# Editing a minibinder against a PadR-family regulator

We began with a 66-residue minibinder that laid two helices and their connecting loop against a largely helical target, a PadR N-terminal domain-containing transcription regulator from Bacillales.

Starting design: VREILRALRRSSSSSSSTIIIIFVLALEFLYDNAYSNGGDDEEEEEEEEEIVEEFMELLEEFNRRR

Target: MSIQIYILSKLLEGENYPYKLKKELSNPIPFDKMGNLTESKLYYHFESLTKQGLVEPGEIIKEENRPDKQVFAITVKGREQLPNKIYELFKKANNIREMVVGIMFLRHVENALVIPILEKKLESLQGKQEQLQAIYNQIQLDDSMKENAYFIQSYYSENIANEIQWLEKLIRKLKDIKE

This is the structural model for those sequences.
Amino acid sequence: MSIQIYILSKLLEGENYPYKLKKELSNPIPFDKMGNLTESKLYYHFESLTKQGLVEPGEIIKEENRPDKQVFAITVKGREQLPNKIYELFKKANNIREMVVGIMFLRHVENALVIPILEKKLESLQGKQEQLQAIYNQIQLDDSMKENAYFIQSYYSENIANEIQWLEKLIRKLKDIKE
Amino acid sequence: VREILRALRRSSSSSSSTIIIIFVLALEFLYDNAYSNGGDDEEEEEEEEEIVEEFMELLEEFNRRR
Repeated sequence: MSIQIYILSKLLEGENYPYKLKKELSNPIPFDKMGNLTESKLYYHFESLTKQGLVEPGEIIKEENRPDKQVFAITVKGREQLPNKIYELFKKANNIREMVVGIMFLRHVENALVIPILEKKLESLQGKQEQLQAIYNQIQLDDSMKENAYFIQSYYSENIANEIQWLEKLIRKLKDIKE
Repeated sequence: VREILRALRRSSSSSSSTIIIIFVLALEFLYDNAYSNGGDDEEEEEEEEEIVEEFMELLEEFNRRR
């Protein structure tokens, strides 16, 4: 999902072909290496988007002693569906890291539609943190095992707290609230 | 998760090891479901709450067995 949103967002800026796009991902930041993205996987995504009618093949760039380069362009359908794909990315995300591509391309969506999605996730995180504490308060263990349980509890609770903090920051950013 | 809960409920163990296992499984469940998903949130949320209640009931039961 994330890579196809990236492809569509870049094609809004102009026609492109898979090799050029992979090169842009690797320079100056090797983002493609973090996602284990190959040129073959990138072509697979262009084929998938073509089957969906979201992109279409254009001219073929012929170069001496090099493979032909198939140019692609975003379709009207692709332009219309891109915002919804970004909203779906936010809805399906299970942490802030999974939202990164959506954050990169916020200019293609309405903040007013993203904010309720994030606020629902924030409520869920806060509820789960309360339940975590309730479960910990209920256990009856000897001192040694309780100390280990407390360490484990703290790990999960602090990870949830970190997600809450960054989700709150993102919501404030989308609301244009300055600190 | 439901199969593990059924096995734990049928257990006759009363050890502290069983209590910490139930505790860790409950934390893992809460953590794995910490973010709301884009599906039917009301139905999933209700099911999640039922599972958490089952963990709490198991913990209370094994606390009594000690």

All structures and outcomes here were computed, with no affinity measurements behind them.

Residues numbered up to 66 below are the binder's; higher numbers are the target's. Along the binder's second helix, Phe23, Leu27, Leu30 and Tyr31 covered a surface including Leu132, Ile135 and Tyr156. In the loop, Tyr35 reached Glu163, while the third helix ran past Gln131, Gln138 and Gln140. This design was our first reference, meaning the best so far, against which a variant was judged.

## L27I+L59F+N63Y

Predicted affinity fell with L27I+L59F+N63Y. Ile27 lost leucine's contact with Ile152, and Tyr63 gave up a hydrogen bond to the Gln138 backbone. The new rings reached Ile135 and Ile139, apparently without compensating.

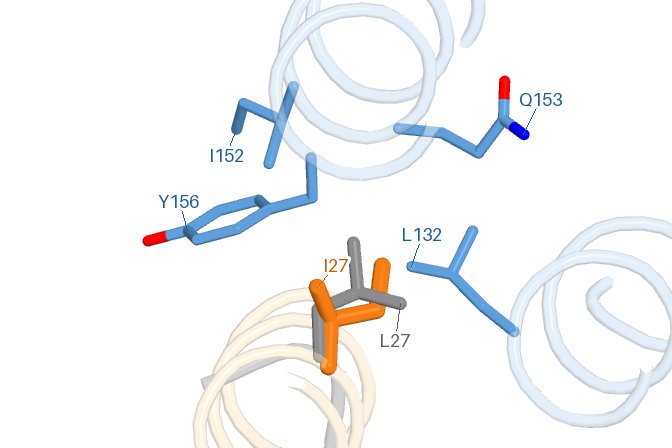
L27I beside Leu132, Ile152 and Tyr156, with the old side chain gray, the new one orange and target residues blue. These views use one predicted model apiece and draw its polar contacts as dashes; a bond that most other predictions lack is treated as absent in the text.

## Y35F+M56L+N63Q

The calculation disfavored Y35F+M56L+N63Q. Lacking the hydroxyl, Phe35 could not hydrogen-bond to Glu163, and it left Lys121 and Leu125. Leu56 lost Ala134, while Gln63 added Ile139. The loop's losses plausibly mattered, though no edit was isolated.

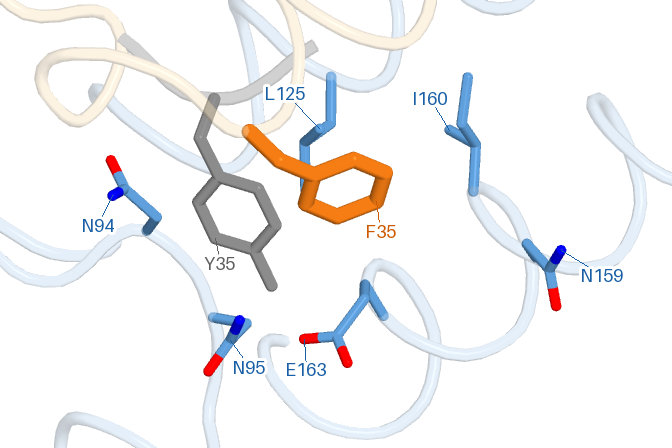
Y35F near Asn94, Leu125 and Glu163, with the old binder laid onto the new pose.

## A26L+Y31D+E60R

A26L+Y31D+E60R lowered predicted affinity. Tyr31 had spanned Tyr156, Asn159 and Ile160; the short, charged aspartate reached only Tyr156, a likely cost. Leu26 met Ile135 as alanine had, and position 60 still only grazed Gln138.

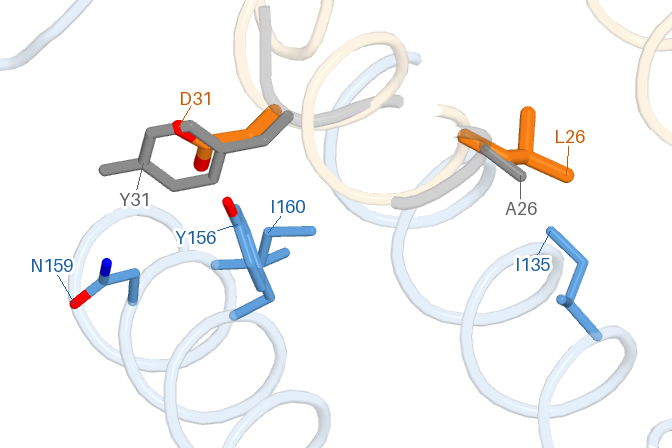
Y31D and A26L with Ile135, Tyr156, Asn159 and Ile160.

## F23Y+A34W

With F23Y+A34W, predicted affinity fell sharply. No reliable placement emerged, so we could only infer why. A hydroxyl may have suited Phe23's greasy surroundings poorly, or tryptophan may have crowded the loop where Ala34 approached Ser124 and Lys128.

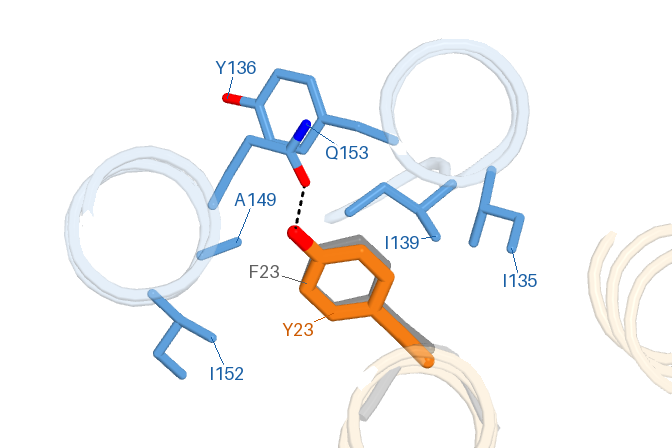
F23Y among Ile135, Tyr136, Ile139 and Ala149.

## N33E+R66F

N33E+R66F was strongly disfavored by the calculation. In the reference, Asn33's backbone hydrogen-bonded to Lys128, and Arg66 bonded to Gln140's backbone. The variant's position was too uncertain for contacts to explain the result.

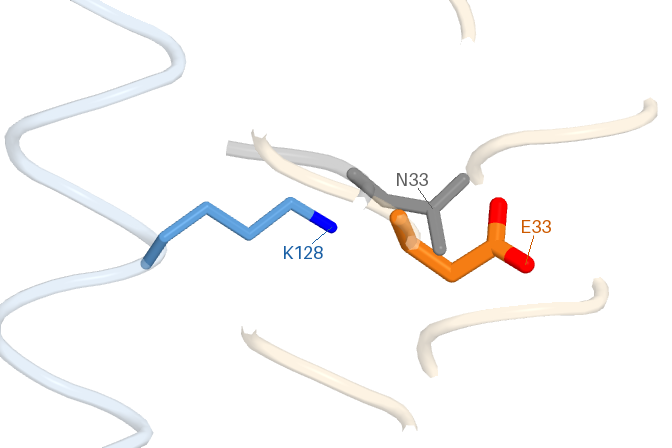
N33E beside Lys128.

## Y35N+N37G

A large fall in predicted affinity followed Y35N+N37G. Asn35 stayed near Asn94 and Asn95 but lost Met99, Lys121, Leu125 and the Glu163 hydrogen bond. Position 37 made little contact either way, pointing to the missing tyrosine, although glycine could also have loosened the loop.

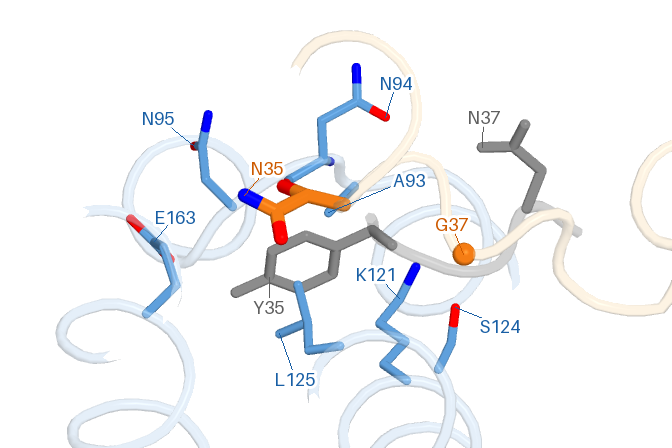
Y35N and N37G near Asn94, Lys121, Leu125 and Glu163.

## I19D+L30S+M56Q

The calculation heavily disfavored I19D+L30S+M56Q and produced no dependable complex. Ile19 had touched Ile139 and Leu141, while Leu30 and Met56 shared Ile135. Making all three polar probably stripped cover from this hydrophobic stretch.

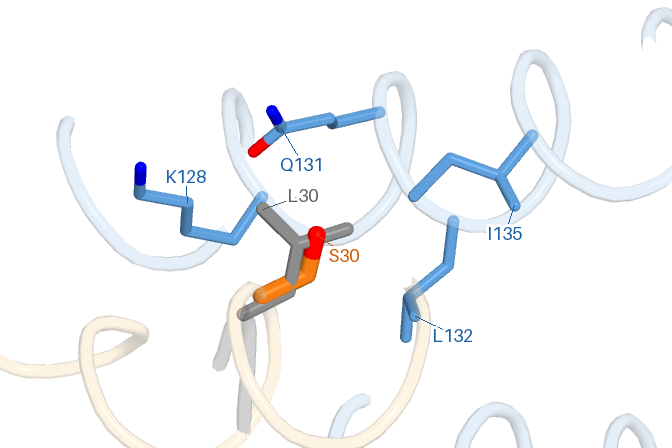
L30S with Lys128, Gln131, Leu132 and Ile135.

## F23V+Y35E+S36R

Predicted affinity dropped steeply for F23V+Y35E+S36R, which could not be placed with confidence. Two well-packed rings disappeared together, and Glu35 may have been repelled by Glu163, the tyrosine's former partner.

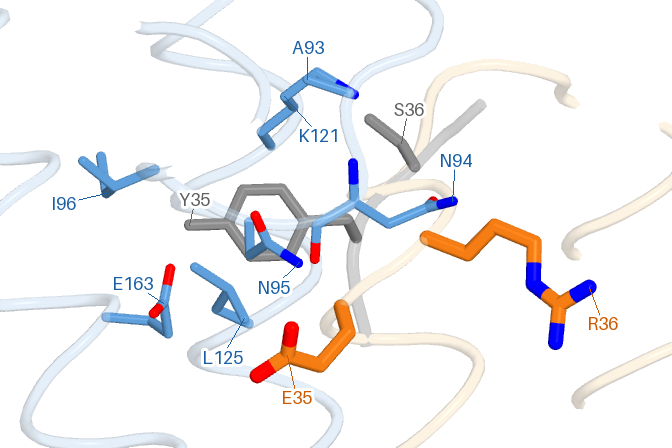
Y35E and S36R near Asn94, Lys121 and Glu163, with the variant laid onto the reference's pose.

## L59I+N63Q

Predicted affinity rose with L59I+N63Q, which became the reference. Ile59 added contact with Gln138. Gln63, one carbon longer than asparagine, kept the bonds to the Gln138 and Gln140 backbones while also reaching Ile139. These gains seemingly outweighed some lost packing elsewhere, including Leu30 against Ile135.

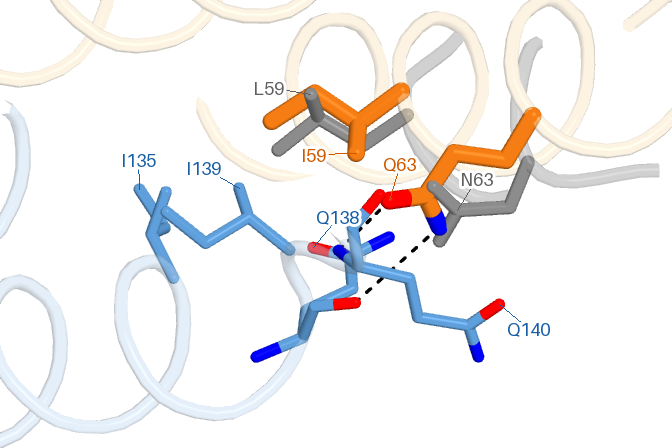
N63Q and L59I beside Gln138, Ile139 and Gln140.

## S16N+I20F+L30I

The calculation favored S16N+I20F+L30I, and all three edits were carried forward. Where Ile20 had met only Met145, the broader Phe20 also covered Asn148, Ala149 and Ile152. Asn16 added Leu141, and Ile30 reached Ile135. Wider nonpolar coverage was a plausible explanation.

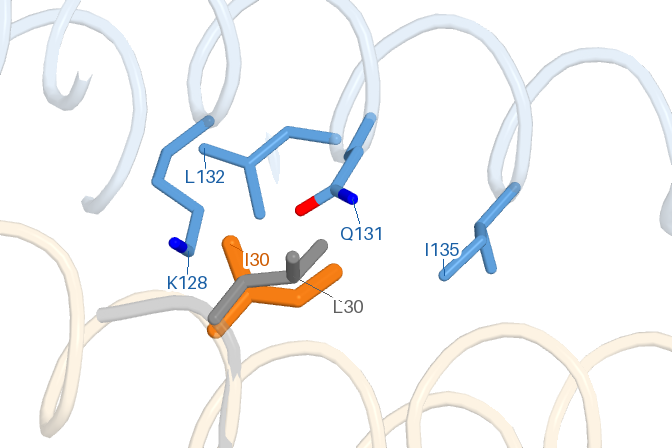
L30I with Lys128, Gln131, Leu132 and Ile135.

## F23R+E28F+N33T

F23R+E28F+N33T sent predicted affinity far down. Arg23 lost Tyr136 and brought a charge among Ile135, Ile139 and Leu141, probably a costly place to shed water. Phe28 lacked glutamate's hydrogen bond to Tyr156, whereas Thr33 still bonded to Lys128.

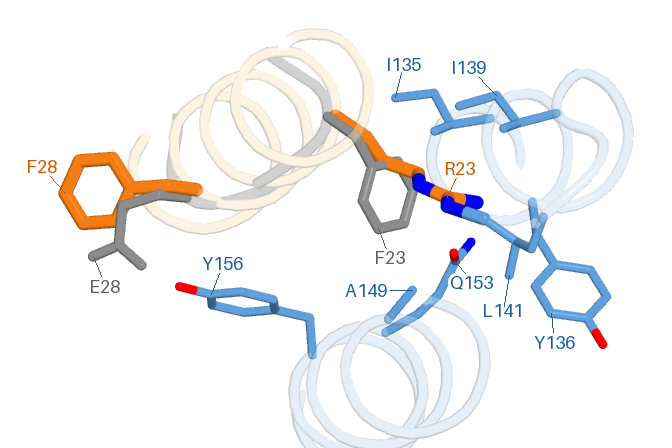
F23R and E28F with Ile135, Ile139, Leu141 and Tyr156.

## E28L+I30V+E45A

E28L+I30V+E45A left predicted affinity about level, so the reference stayed. Leu28 traded the Tyr156 hydrogen bond for packing, and Val30 lost Ile135, which Leu27 picked up. Ala45 gave up a salt bridge to Lys120, suggesting that pairing was dispensable here.

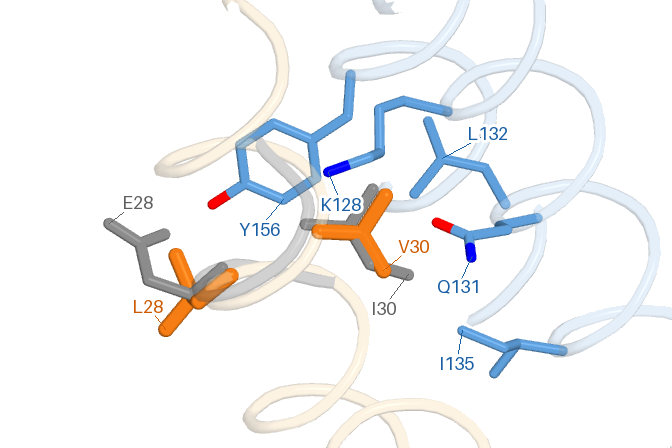
I30V and E28L near Leu132, Ile135 and Tyr156.

## F20Y+E28I+A34F

Predicted affinity fell a long way with F20Y+E28I+A34F. Tyr20 lost Asn148 and Ile152, and Ile28 only brushed Tyr156. Phe34 gained Leu125 and Glu163, but the neighboring backbone bonds from Asn33 and Ser36 vanished, perhaps because its bulk displaced the loop.

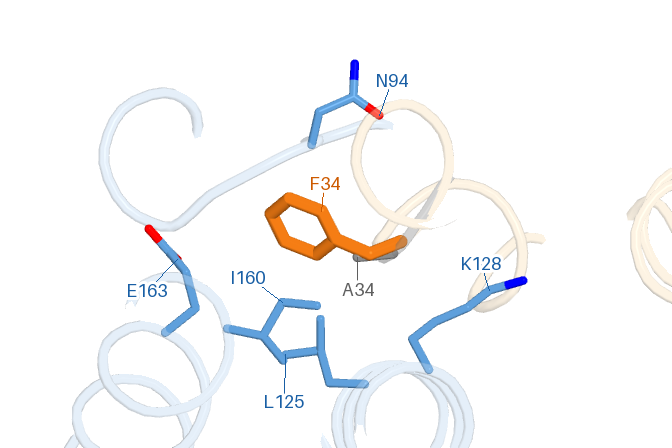
A34F among Leu125, Lys128, Ile160 and Glu163.

## F23V+L27F+E49N

F23V+L27F+E49N was favored by the calculation and became the reference. Val23 kept only Ile139, but Phe27 took over Ile135, Tyr136 and Ala149 while retaining leucine's contacts. Asn49 added a hydrogen bond to Gln131. We saw F23V earlier in a strongly disfavored variant; this time Tyr35 remained, and a ring one helical turn away apparently filled the vacancy.

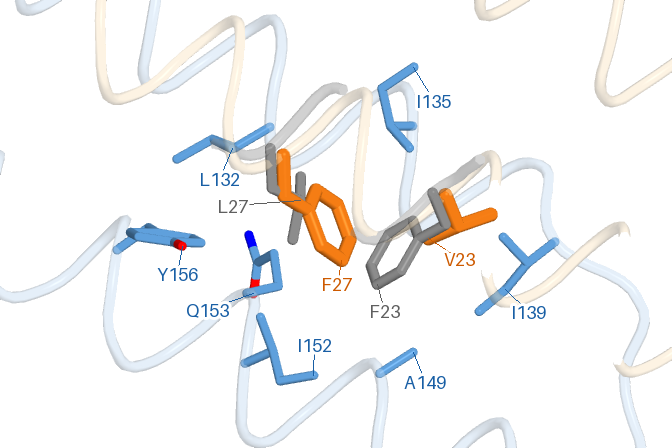
L27F and F23V with Leu132, Ile135, Ile139, Ala149 and Tyr156.

## E28R+I30A+Y31W

For E28R+I30A+Y31W, predicted affinity declined. Trp31 had the same partners as tyrosine, and position 28 remained marginal. Ala30 kept Leu132 but lost Lys128 and Gln131, and Glu48's salt bridge to Lys128 disappeared. New polar contacts elsewhere seemingly fell short of repaying this.

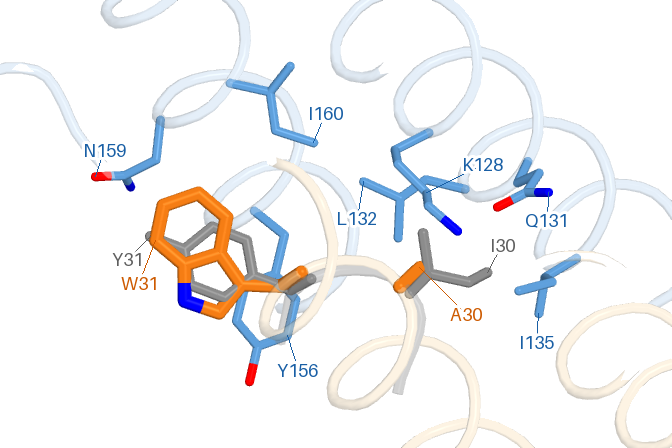
Y31W and I30A with Lys128, Leu132, Tyr156 and Ile160.

## Y31Q+N33Y+G39Y

The calculation strongly disfavored Y31Q+N33Y+G39Y. Gln31 lost Asn159 and Ile160. Both new tyrosines found packing, but backbone hydrogen bonds to Lys91, Lys120 and Lys128 disappeared, possibly in part because the loop's shape depended on glycine.

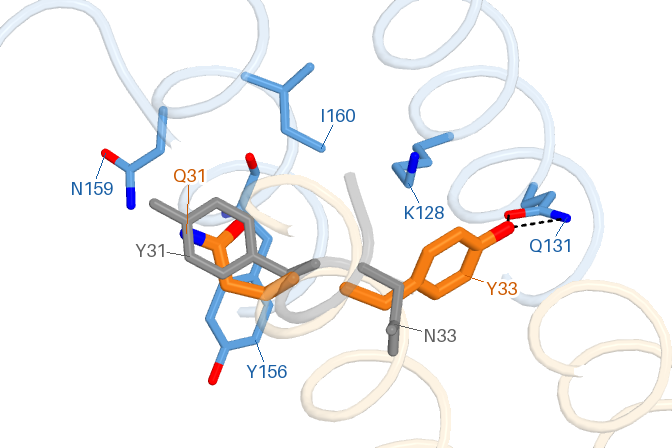
Y31Q and N33Y near Lys128, Gln131, Tyr156 and Ile160.

## M56N+I59T

M56N+I59T reduced predicted affinity. Asn56 hydrogen-bonded to Gln138 but abandoned Ala134 and Ile135, while Thr59 lost Ile135 and scarcely reached Gln138. Smaller polar side chains appeared to cover this patch poorly.

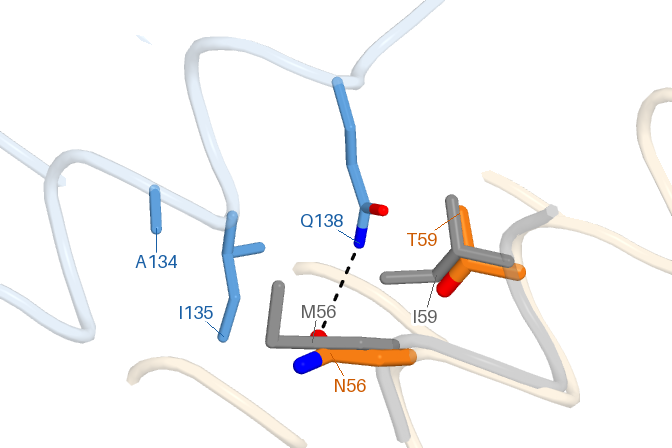
M56N and I59T beside Ala134, Ile135 and Gln138.

## S16N+I20F+F23V+L27F+L30I+E49N+L59I+N63Q

These accumulated edits gave the best design overall, with a confidently modelled interface and predicted affinity far above the start.

Final design: VREILRALRRSSSSSNSTIFIIVVLAFEFIYDNAYSNGGDDEEEEEEENEIVEEFMELIEEFQRRR

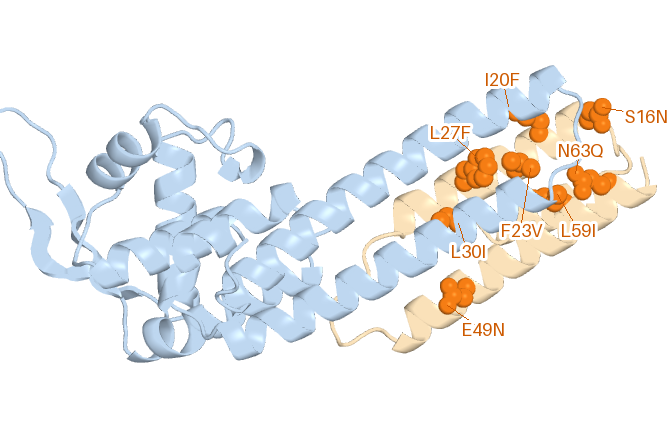
The final complex, with the target pale blue, the binder pale orange and side chains differing from the start as orange spheres.

So what did this target want? The predictions favored hydrophobic cover from Leu132 to Ile160: phenylalanines at binder positions 20 and 27, a branched aliphatic residue at 30 and an aromatic ring at 31. Position 23 could be small and nonpolar when Phe27 supplied the bulk. On the third helix, they favored nonpolar residues at 56 and 59, flanked by hydrogen-bonding amides at 49 and 63. In the loop, they favored Tyr35 reaching Glu163, with small residues at 34 and 39.

Because edits always came in groups, each preference remained an inference. Still, the predictions argued against charge at 23, short polar replacements on the hydrophobic face, extra bulk in the loop, and giving up the ring at 31 or the tyrosine at 35.